The target is the protein ApaG from Shewanella pealeana.

Target sequence: MNQLAASVSVDVQTAYIETQSSPDEDKYLFSYTITISNLSNEAITLKSRHWCITDADGRKSEVHGTGVVGETPTIKPNSSYEYTSGTVLETPLGVMEGSYTMVDSDGNEFEAPISAFRLSIPGLLH

Starting binder sequence: DETRERFREVLRELQGLIKKMFKDDPKSEKILSGTAKDLIENPNVTHQQIFNLMLAILEYVPDEHKSEMFKAIKEYHDAF

Folding the sequences together gives this model.
């Protein structure tokens, strides 16, 4: 049985969008750019996403949805798919983590985990 | 397709918000509403174009409407 999850690499870059944030109203806007790399020898298709978002006060929210940014991309072997999205936190620090539900070339589903990453304004971390 | 129709529904909602939030700033309202209309009529509208429009709205929106615009961004993130 093909264990493709280990062949999917998920890399994240984040940015604080200072000019459109409103710290006085506890609104902190962040972008994140995700690169999903298919290191396997078969095509995989992103079907859905699951996010768990935790702010600095411990408030949690969850997102489940079809695709990402309106797309369900098929990622060829040794290729990558990149997208950018953004969200709003009510604290200057938070954590996102989750998974993608992927489909292999035979139509079998598997989960590709997304390791926790921080959303933070500059200067809060070393 | 279904995704593009969902994008157009968001853009129509943004048109309503622009008219409401910028009623005392007709110059900004005209520019932002024109951008939204152009995107509704674009058969190849992308997520990034919609997100950039939301950032542009947030940059100029009066302070009393910022909270509502942040909510719209959060809802868009959750939906797409």
């Amino acid at each position: 049985m093909n264990q493709l999850a280990a062949s999917v690499s998920v890399d994240v870059q984040t940015a604080y969008i200072e000019t459109q944030s409103s710290p006085d109203e506890d609104k902190y806007l962040f972008s994140y750019t995700i690169t999903i790399s298919n290191l396997s020898n078969e095509a995989i298709t992103l079907k859905s996403r699951h996010w768990c978002i935790t702010d600095a006060d411990g408030r949690k929210s969850e997102v489940h949805g079809t695709g990402v940014v309106g797309e369900t991309p098929t990622i060829k072997p040794n290729s990558s798919y990149e997208y950018t999205s953004g969200t709003v936190l009510e604290t200057p620090l938070g954590v996102m983590e989750g998974s993608y539900t992927m489909v292999d070339s035979d139509g079998n589903e598997f989960e590709a985990p997304i390791s926790a990453f921080r959303l933070s304004i500059p200067g809060l971390l070393h | 397709d279904e995704t593009r129709e969902r994008f157009r529904e968001v853009l129509r909602e943004l048109q309503g918000l622009i008219k409401k939030m910028f009623k005392d700033d007709p110059k900004s309202e005209k520019i932002l509403s024109g951008t939204a209309k152009d995107l509704i009529e674009n058969p190849n509208v992308t997520h990034q174009q919609i997100f950039n429009l939301m950032l542009a709205i947030l940059e100029y929106v009066p302070d009393e409407h910022k909270s509502e615009m942040f909510k719209a961004i959060k809802e868009y993130h959750d939906a797409f």

Every structure and every effect on binding described here is a computed prediction, plausible perhaps, but never measured.

The first candidate makes two changes in the binder's helix 4, F70D and A79Q. F70 lies against target Q20, S21, S22, K27 and V88, while A79 only grazes target R49. The modelled interface deteriorates sharply, and the binder can no longer be placed reliably. A small, charged aspartate probably cannot cover the surface that the ring occupied, although the two changes are not tested separately.

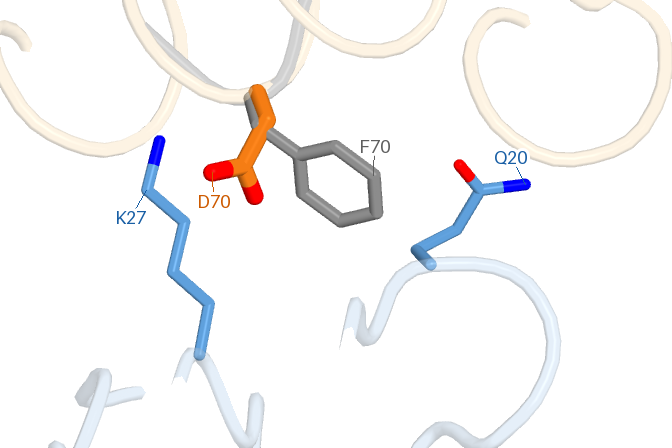
F70D near target Q20 and K27, with the old binder laid onto the new pose, the old side chain gray, the new one orange and target residues blue. These views use one predicted model apiece and draw its polar contacts as dashes; the description keeps to bonds found in a majority of the models.

H47F, in helix 3, comes with D78K, in helix 4. H47 touches target V69 and hydrogen-bonds to the backbone of T84; D78 rests on target V63 and bonds through its own backbone to R49. This candidate scores far below the starting design. F47 meets target V69 and S85, while K78 keeps the backbone bond but leaves V63. Placing a positive charge near the target's arginine is one plausible cost.

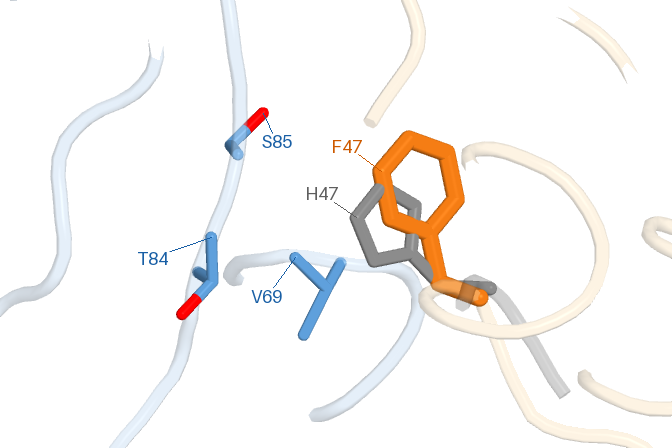
H47F beside target V69, T84 and S85.

Next come F70W and H77L in helix 4. F70 covers the target patch around K27 and V88, and H77 lies over target G86 and T87, touching Y32 and hydrogen-bonding to Y32 and R49. The modelled interface improves, and this candidate becomes the template on which further changes are made. W70 adds target L29 to the old contacts, while L77 stays on G86 and T87 without the hydrogen bonds. Nearby, binder H47 switches its bond to target S85, and binder F51 moves from target G86 to L29. Better nonpolar coverage may explain the gain, but neither change can be credited alone.

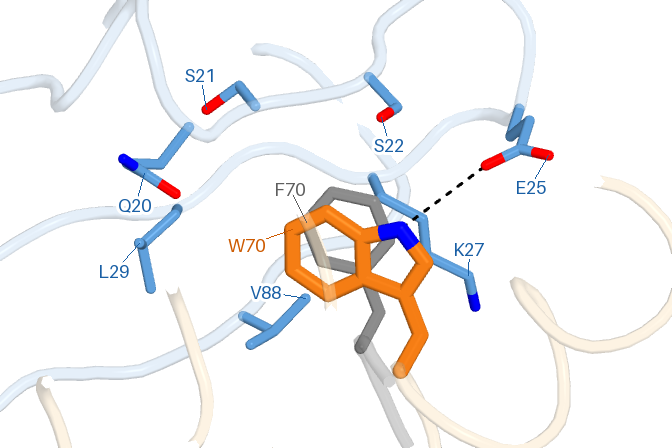
F70W among target Q20, S21, S22, E25, K27, L29 and V88.

In helix 3, Q48H alters a residue that skims target T84, and L55R replaces a leucine resting on target Q20. The pair underperforms the template in silico. H48 finds no lasting partner, whereas R55 reaches target I17 and hydrogen-bonds to Q20. Elsewhere, binder T3 loses its bond to target G70. The new polar contact may not repay the cost of drawing arginine out of water.

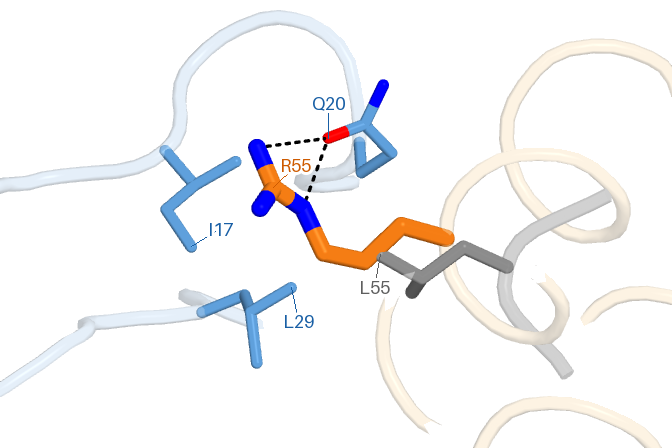
L55R with target I17, Q20 and L29.

L77W and D78F put aromatic rings side by side in helix 4, where the leucine covers target G86 and T87 and the aspartate contacts target R49 and V63. Binding is predicted to diminish greatly. No dependable arrangement of the complex emerges, so crowding against the target's strands is only a guess at the cause.

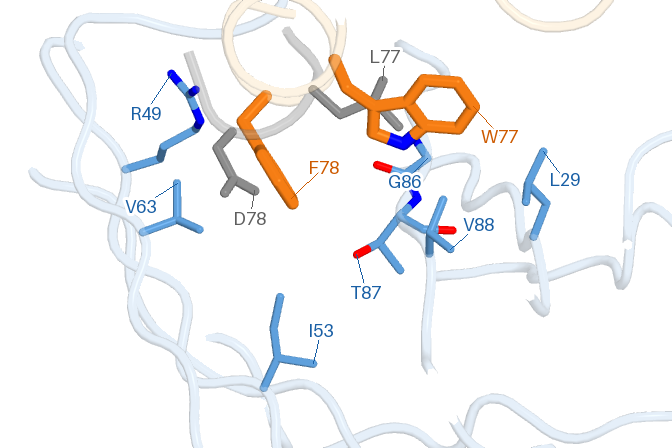
L77W and D78F with target R49, V63, G86, T87 and their neighbours.

Another candidate combines H47L with I73M. H47 touches target V69 and bonds to S85, while I73, in helix 4, makes only glancing contact with target V88. It scores far below the template, and the binder's position becomes uncertain. Leucine has neither the flat ring nor the polar atoms of histidine, which may matter, but the methionine could also be responsible.

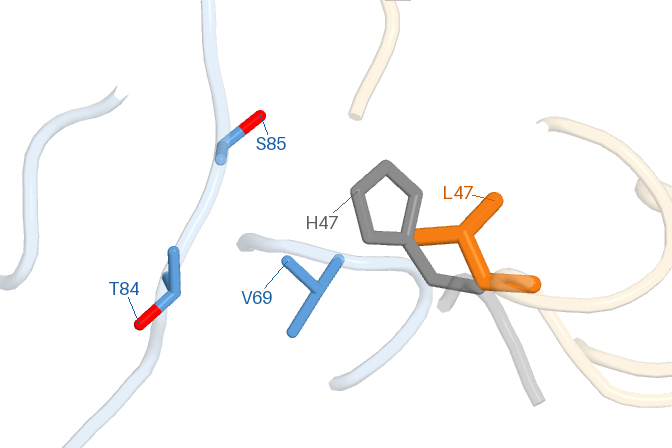
H47L near target V69, T84 and S85.

H47Y changes the same neighbour of target V69 and S85, this time with F80Q at the binder's tail, where F80 forms a backbone-to-backbone hydrogen bond with V69. The modelled interface deteriorates markedly. Yet Y47 keeps both partners, and Q80 retains the backbone bond while adding one to target R49. Binder T3 does lose its bond to target G70, but the contacts explain little of so large a drop.

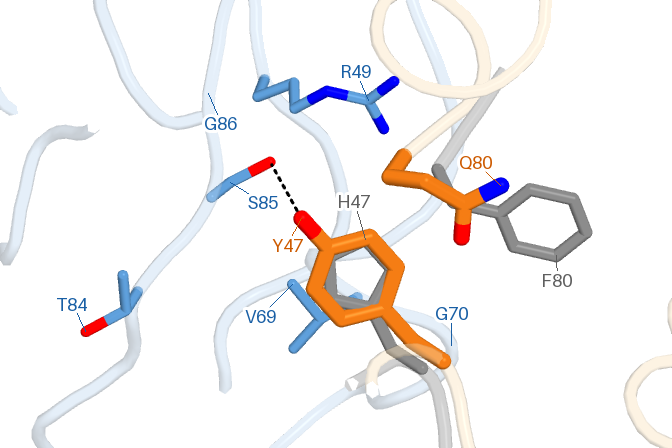
F80Q and H47Y with target R49, V69, G70, T84, S85 and G86.

T3H, in helix 1, is paired with A79Y. T3 sits against target G70 and hydrogen-bonds to its backbone, and A79 lies at the fringe of target R49. The candidate scores about level with the template, which is retained. H3 touches and bonds to both T66 and G70 of the target, Y79 bonds through its backbone to R49, and binder F80 settles against target V69 and G70. These additions may be too exposed to water to count for much.

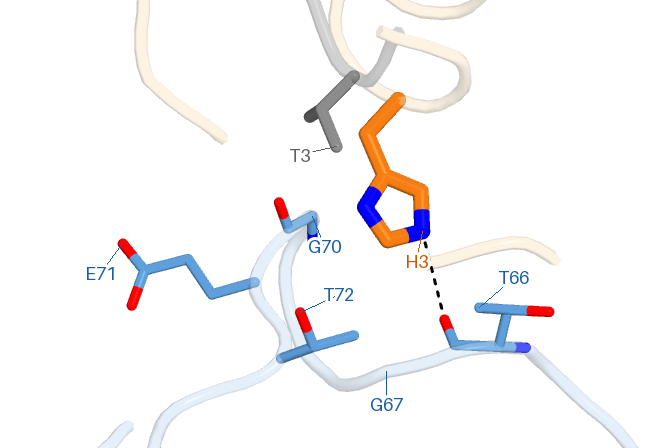
T3H beside target T66, G67, G70, E71 and T72.

A79Y appears again at the edge of target R49, now with T3N replacing the threonine on target G70. This version underperforms the template in silico. N3 preserves the G70 contacts, and the tail behaves as in the preceding candidate. Since the two differ only at position 3, histidine is favored over asparagine in this setting, perhaps because it also reaches target T66.

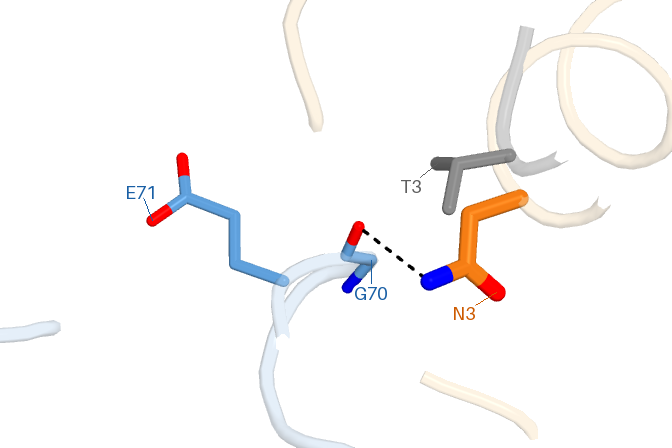
T3N next to target G70 and E71.

D78L and F80E move an acidic side chain to the binder's very end. In the template, D78 contacts target R49 and V63, and F80 bonds to the backbone of target V69. The changes are predicted to diminish binding substantially. Those contacts all survive, and E80 adds a bond to the backbone of target G70, but binder W70 loses touch with target Q20 and L29. The altered tail may disturb how the rest of helix 4 sits.

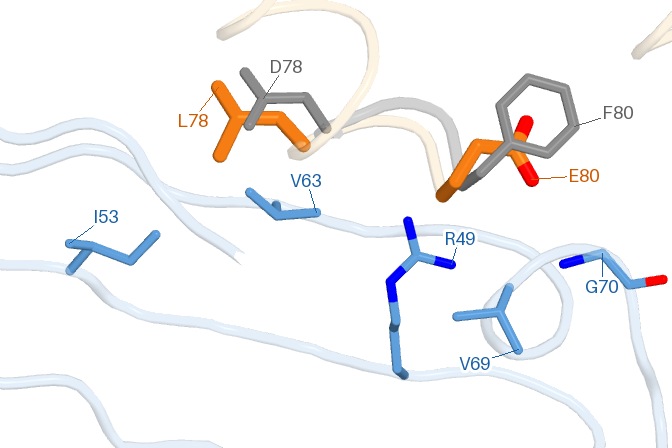
F80E and D78L with target R49, I53, V63, V69 and G70.

I73Y enlarges a residue that just reaches target V88, while L77H returns histidine to the site over target G86 and T87. The result scores far below the template. Y73 spreads across target L29 and G86 through V88 and bonds to the backbone of F30; H77 bonds to target R49, S85 and G86. Meanwhile, binder T3 and H47 lose their bonds to target G70 and S85. Added bulk and buried polar groups may cost more than the new contacts return.

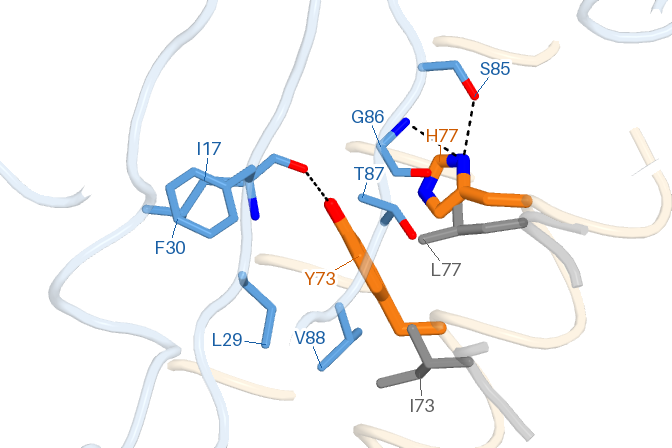
L77H and I73Y with target I17, L29, F30 and S85 through V88.

F51V and L77S shrink two side chains, the helix 3 ring that touches target L29 and the leucine on target G86 and T87. The modelled interface deteriorates severely. V51 has no consistent contact with the target, and S77 offers only a hydrogen bond to the backbone of G86. That bond is probably poor compensation for the lost nonpolar surface.

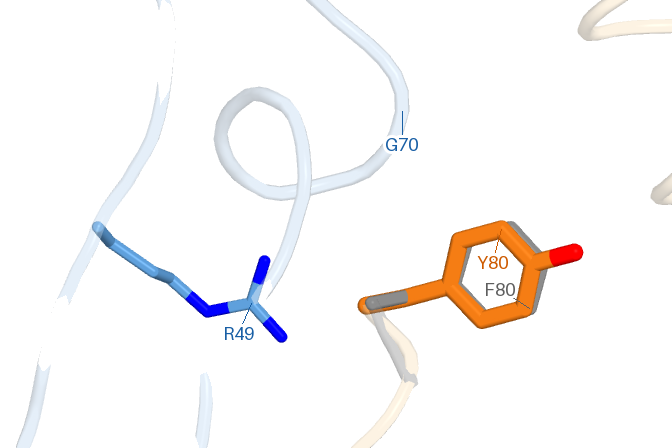
I73L is not drawn in this close-up.



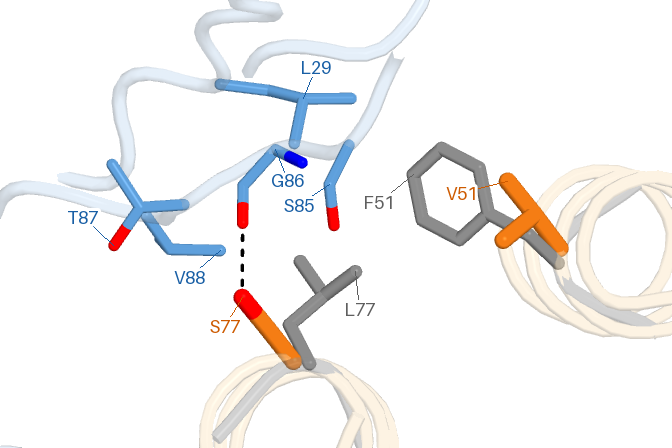

L77S and F51V with target L29 and S85 through V88.Tried just before that pair, on the same template, is the combination of I73L and F80Y. I73 brushes target V88, and F80 bonds to the backbone of target V69. Predicted binding is essentially unchanged, and the template stays. L73 rests more fully on V88, and Y80 keeps the backbone bond. Both changes largely preserve side-chain size and character, which likely explains the tolerance.

W70T is combined with L77S. The tryptophan spans target Q20, S21, S22, K27, L29 and V88, and the leucine covers target G86 and T87. In silico, this candidate underperforms by a wide margin. T70 reaches only K27 and V88, while S77 again trades its packing for a bond to G86. Helix 4 seems to need more nonpolar bulk than these small residues supply.

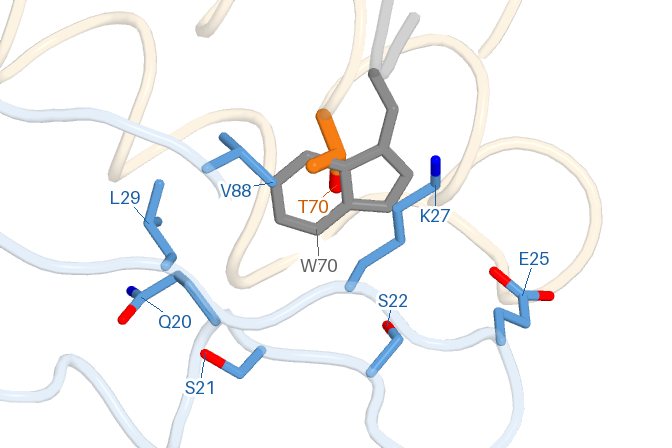
W70T among target Q20, S21, S22, E25, K27, L29 and V88.

L77H is tried with A79T, replacing the leucine on target G86 and T87 and the alanine at the margin of target R49. The candidate scores far below the template and yields no trustworthy placement. There are thus no contacts to interpret, although the result agrees with the other losses that accompany a polar replacement for L77.

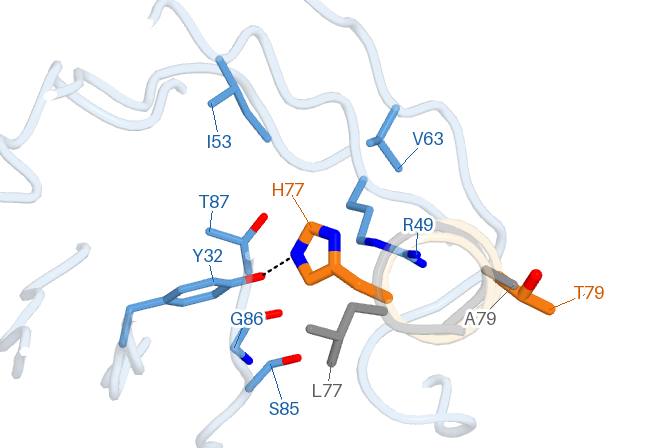
L77H and A79T with target Y32, R49, G86, T87 and their neighbours.

D63K reverses a charge in helix 4 at a position with no regular target contact, and W70F restores phenylalanine to the broad patch around target K27 and V88. Together they are predicted to boost binding, and both enter the template. K63 just reaches target E25. F70 holds target S21, S22, K27 and V88, while binder L58 and K74 gain contact with target Q20 and V88, respectively. Lysine may suit the acidic E25 better, or the smaller ring may let its neighbours sit closer.

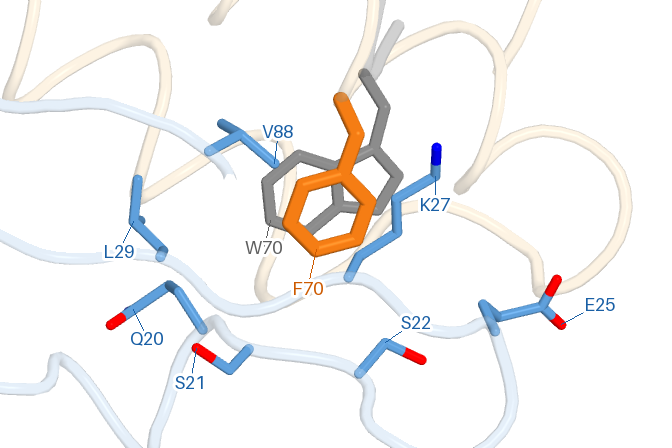
W70F among target Q20, S21, S22, E25, K27, L29 and V88.

H47F returns, accompanied in helix 3 by E59K. In this template H47 touches target V69 but no longer bonds to S85, and E59 grazes target Q20. The modelled interface improves slightly, so both changes are carried forward. F47 lies against V69 and S85, K59 remains peripheral, and binder F7 and L55 pick up target G70 and I17, respectively. A nonpolar ring may fit well where histidine made no hydrogen bond. The earlier loss with H47F therefore casts suspicion on D78K, though the background differs too.

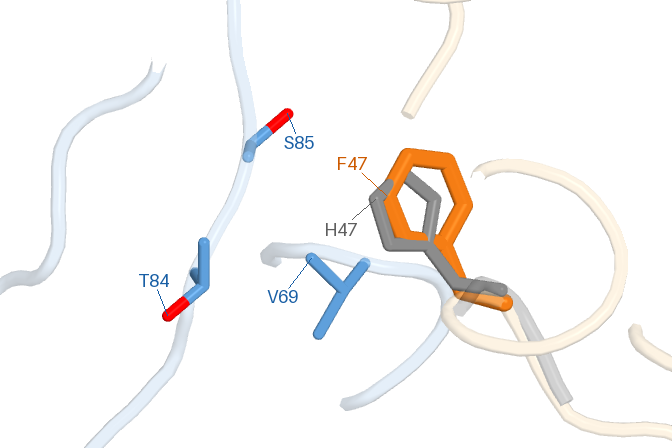
H47F with target V69, T84 and S85.

S67Y and K74I both fall in helix 4, where S67 lightly contacts target E25 and K27 and K74 leans on target V88. The candidate scores below the template. Y67 engages target K27, L29 and V88, I74 meets G86, and the whole binder shifts. Binder T3 loses its bond to target G70, F7 leaves that glycine, and L55 leaves target I17. The new local fit appears to come at the expense of distant contacts.

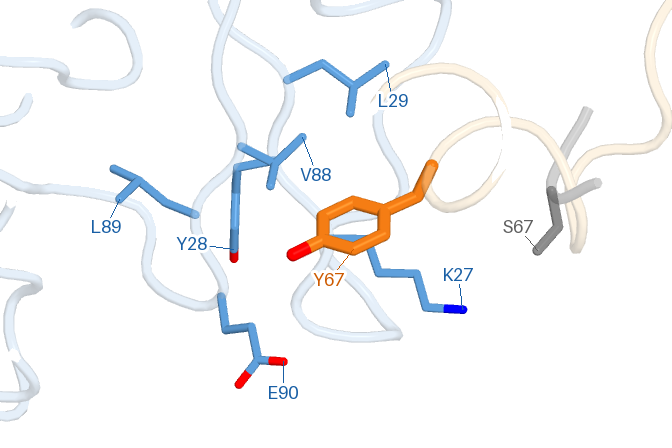
S67Y near target K27, L29, V88 and their neighbours, with the old binder laid onto the new pose.

K63D and L77H restore two starting residues, replacing the lysine near target E25 and the leucine on target G86 and T87. Binding is predicted to diminish. D63 stays close to E25, and H77 touches target S85 and G86, bonding to the latter's backbone. The bond from binder T3 and the recently gained contacts of F7 and L55 disappear. Charge repulsion, burial of a polar ring, or both could be responsible.

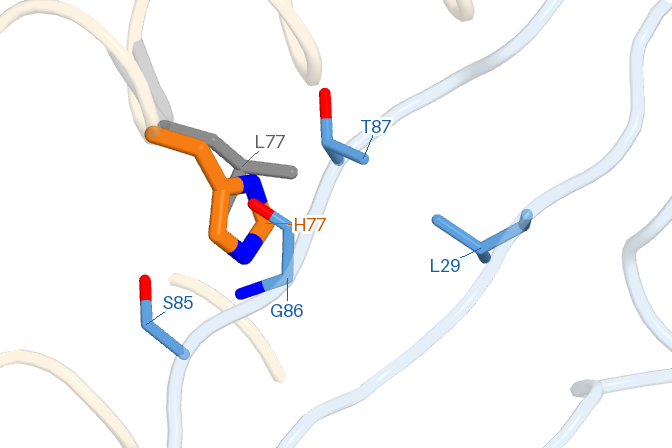
L77H with target L29, S85, G86 and T87.

The best design overall is the template carrying H47F, E59K, D63K and H77L. It scores far above the starting binder, and its interface is predicted with confidence.

Final binder sequence: DETRERFREVLRELQGLIKKMFKDDPKSEKILSGTAKDLIENPNVTFQQIFNLMLAILKYVPKEHKSEMFKAIKEYLDAF

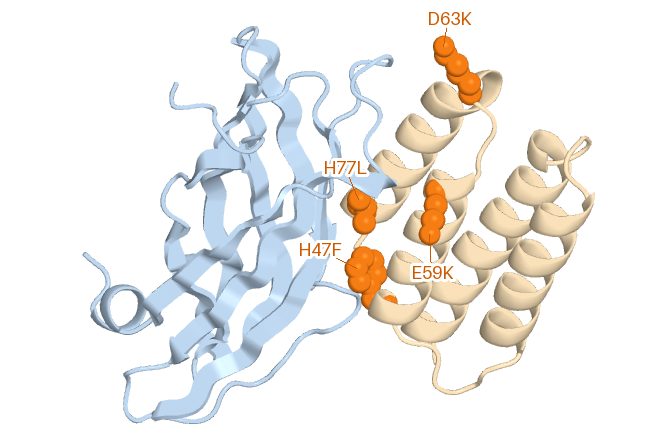
The whole final complex, with the target pale blue, the binder pale orange and the side chains that differ from the start as orange spheres.

Against ApaG, the predictions favor well-fitted nonpolar side chains on helices 3 and 4. Binder position 70 calls for an aromatic ring over target S21, S22, K27 and V88, and phenylalanine is sufficient. Position 77 does best with leucine over target G86 and T87: every candidate replacing it with histidine, serine or tryptophan falls behind, though always with a second change. Phenylalanine or histidine serves at position 47, beside target V69, while binder L55 and L58 cover the region of target I17 and Q20.

Around this core, the favored designs keep binder T3 on target G70, D78 beside target R49 and V63, and an aromatic residue at position 80, whose backbone bonds to target V69. Lysines at binder positions 59 and 63 accompany gains, but their separate contributions are unknown. The predictions argue against small polar residues at 70 and 77, against giving up D78 or the terminal ring, and against added bulk that unseats contacts elsewhere. Extra hydrogen bonds alone are a poor guide, since several candidates gain them and still score far below their template.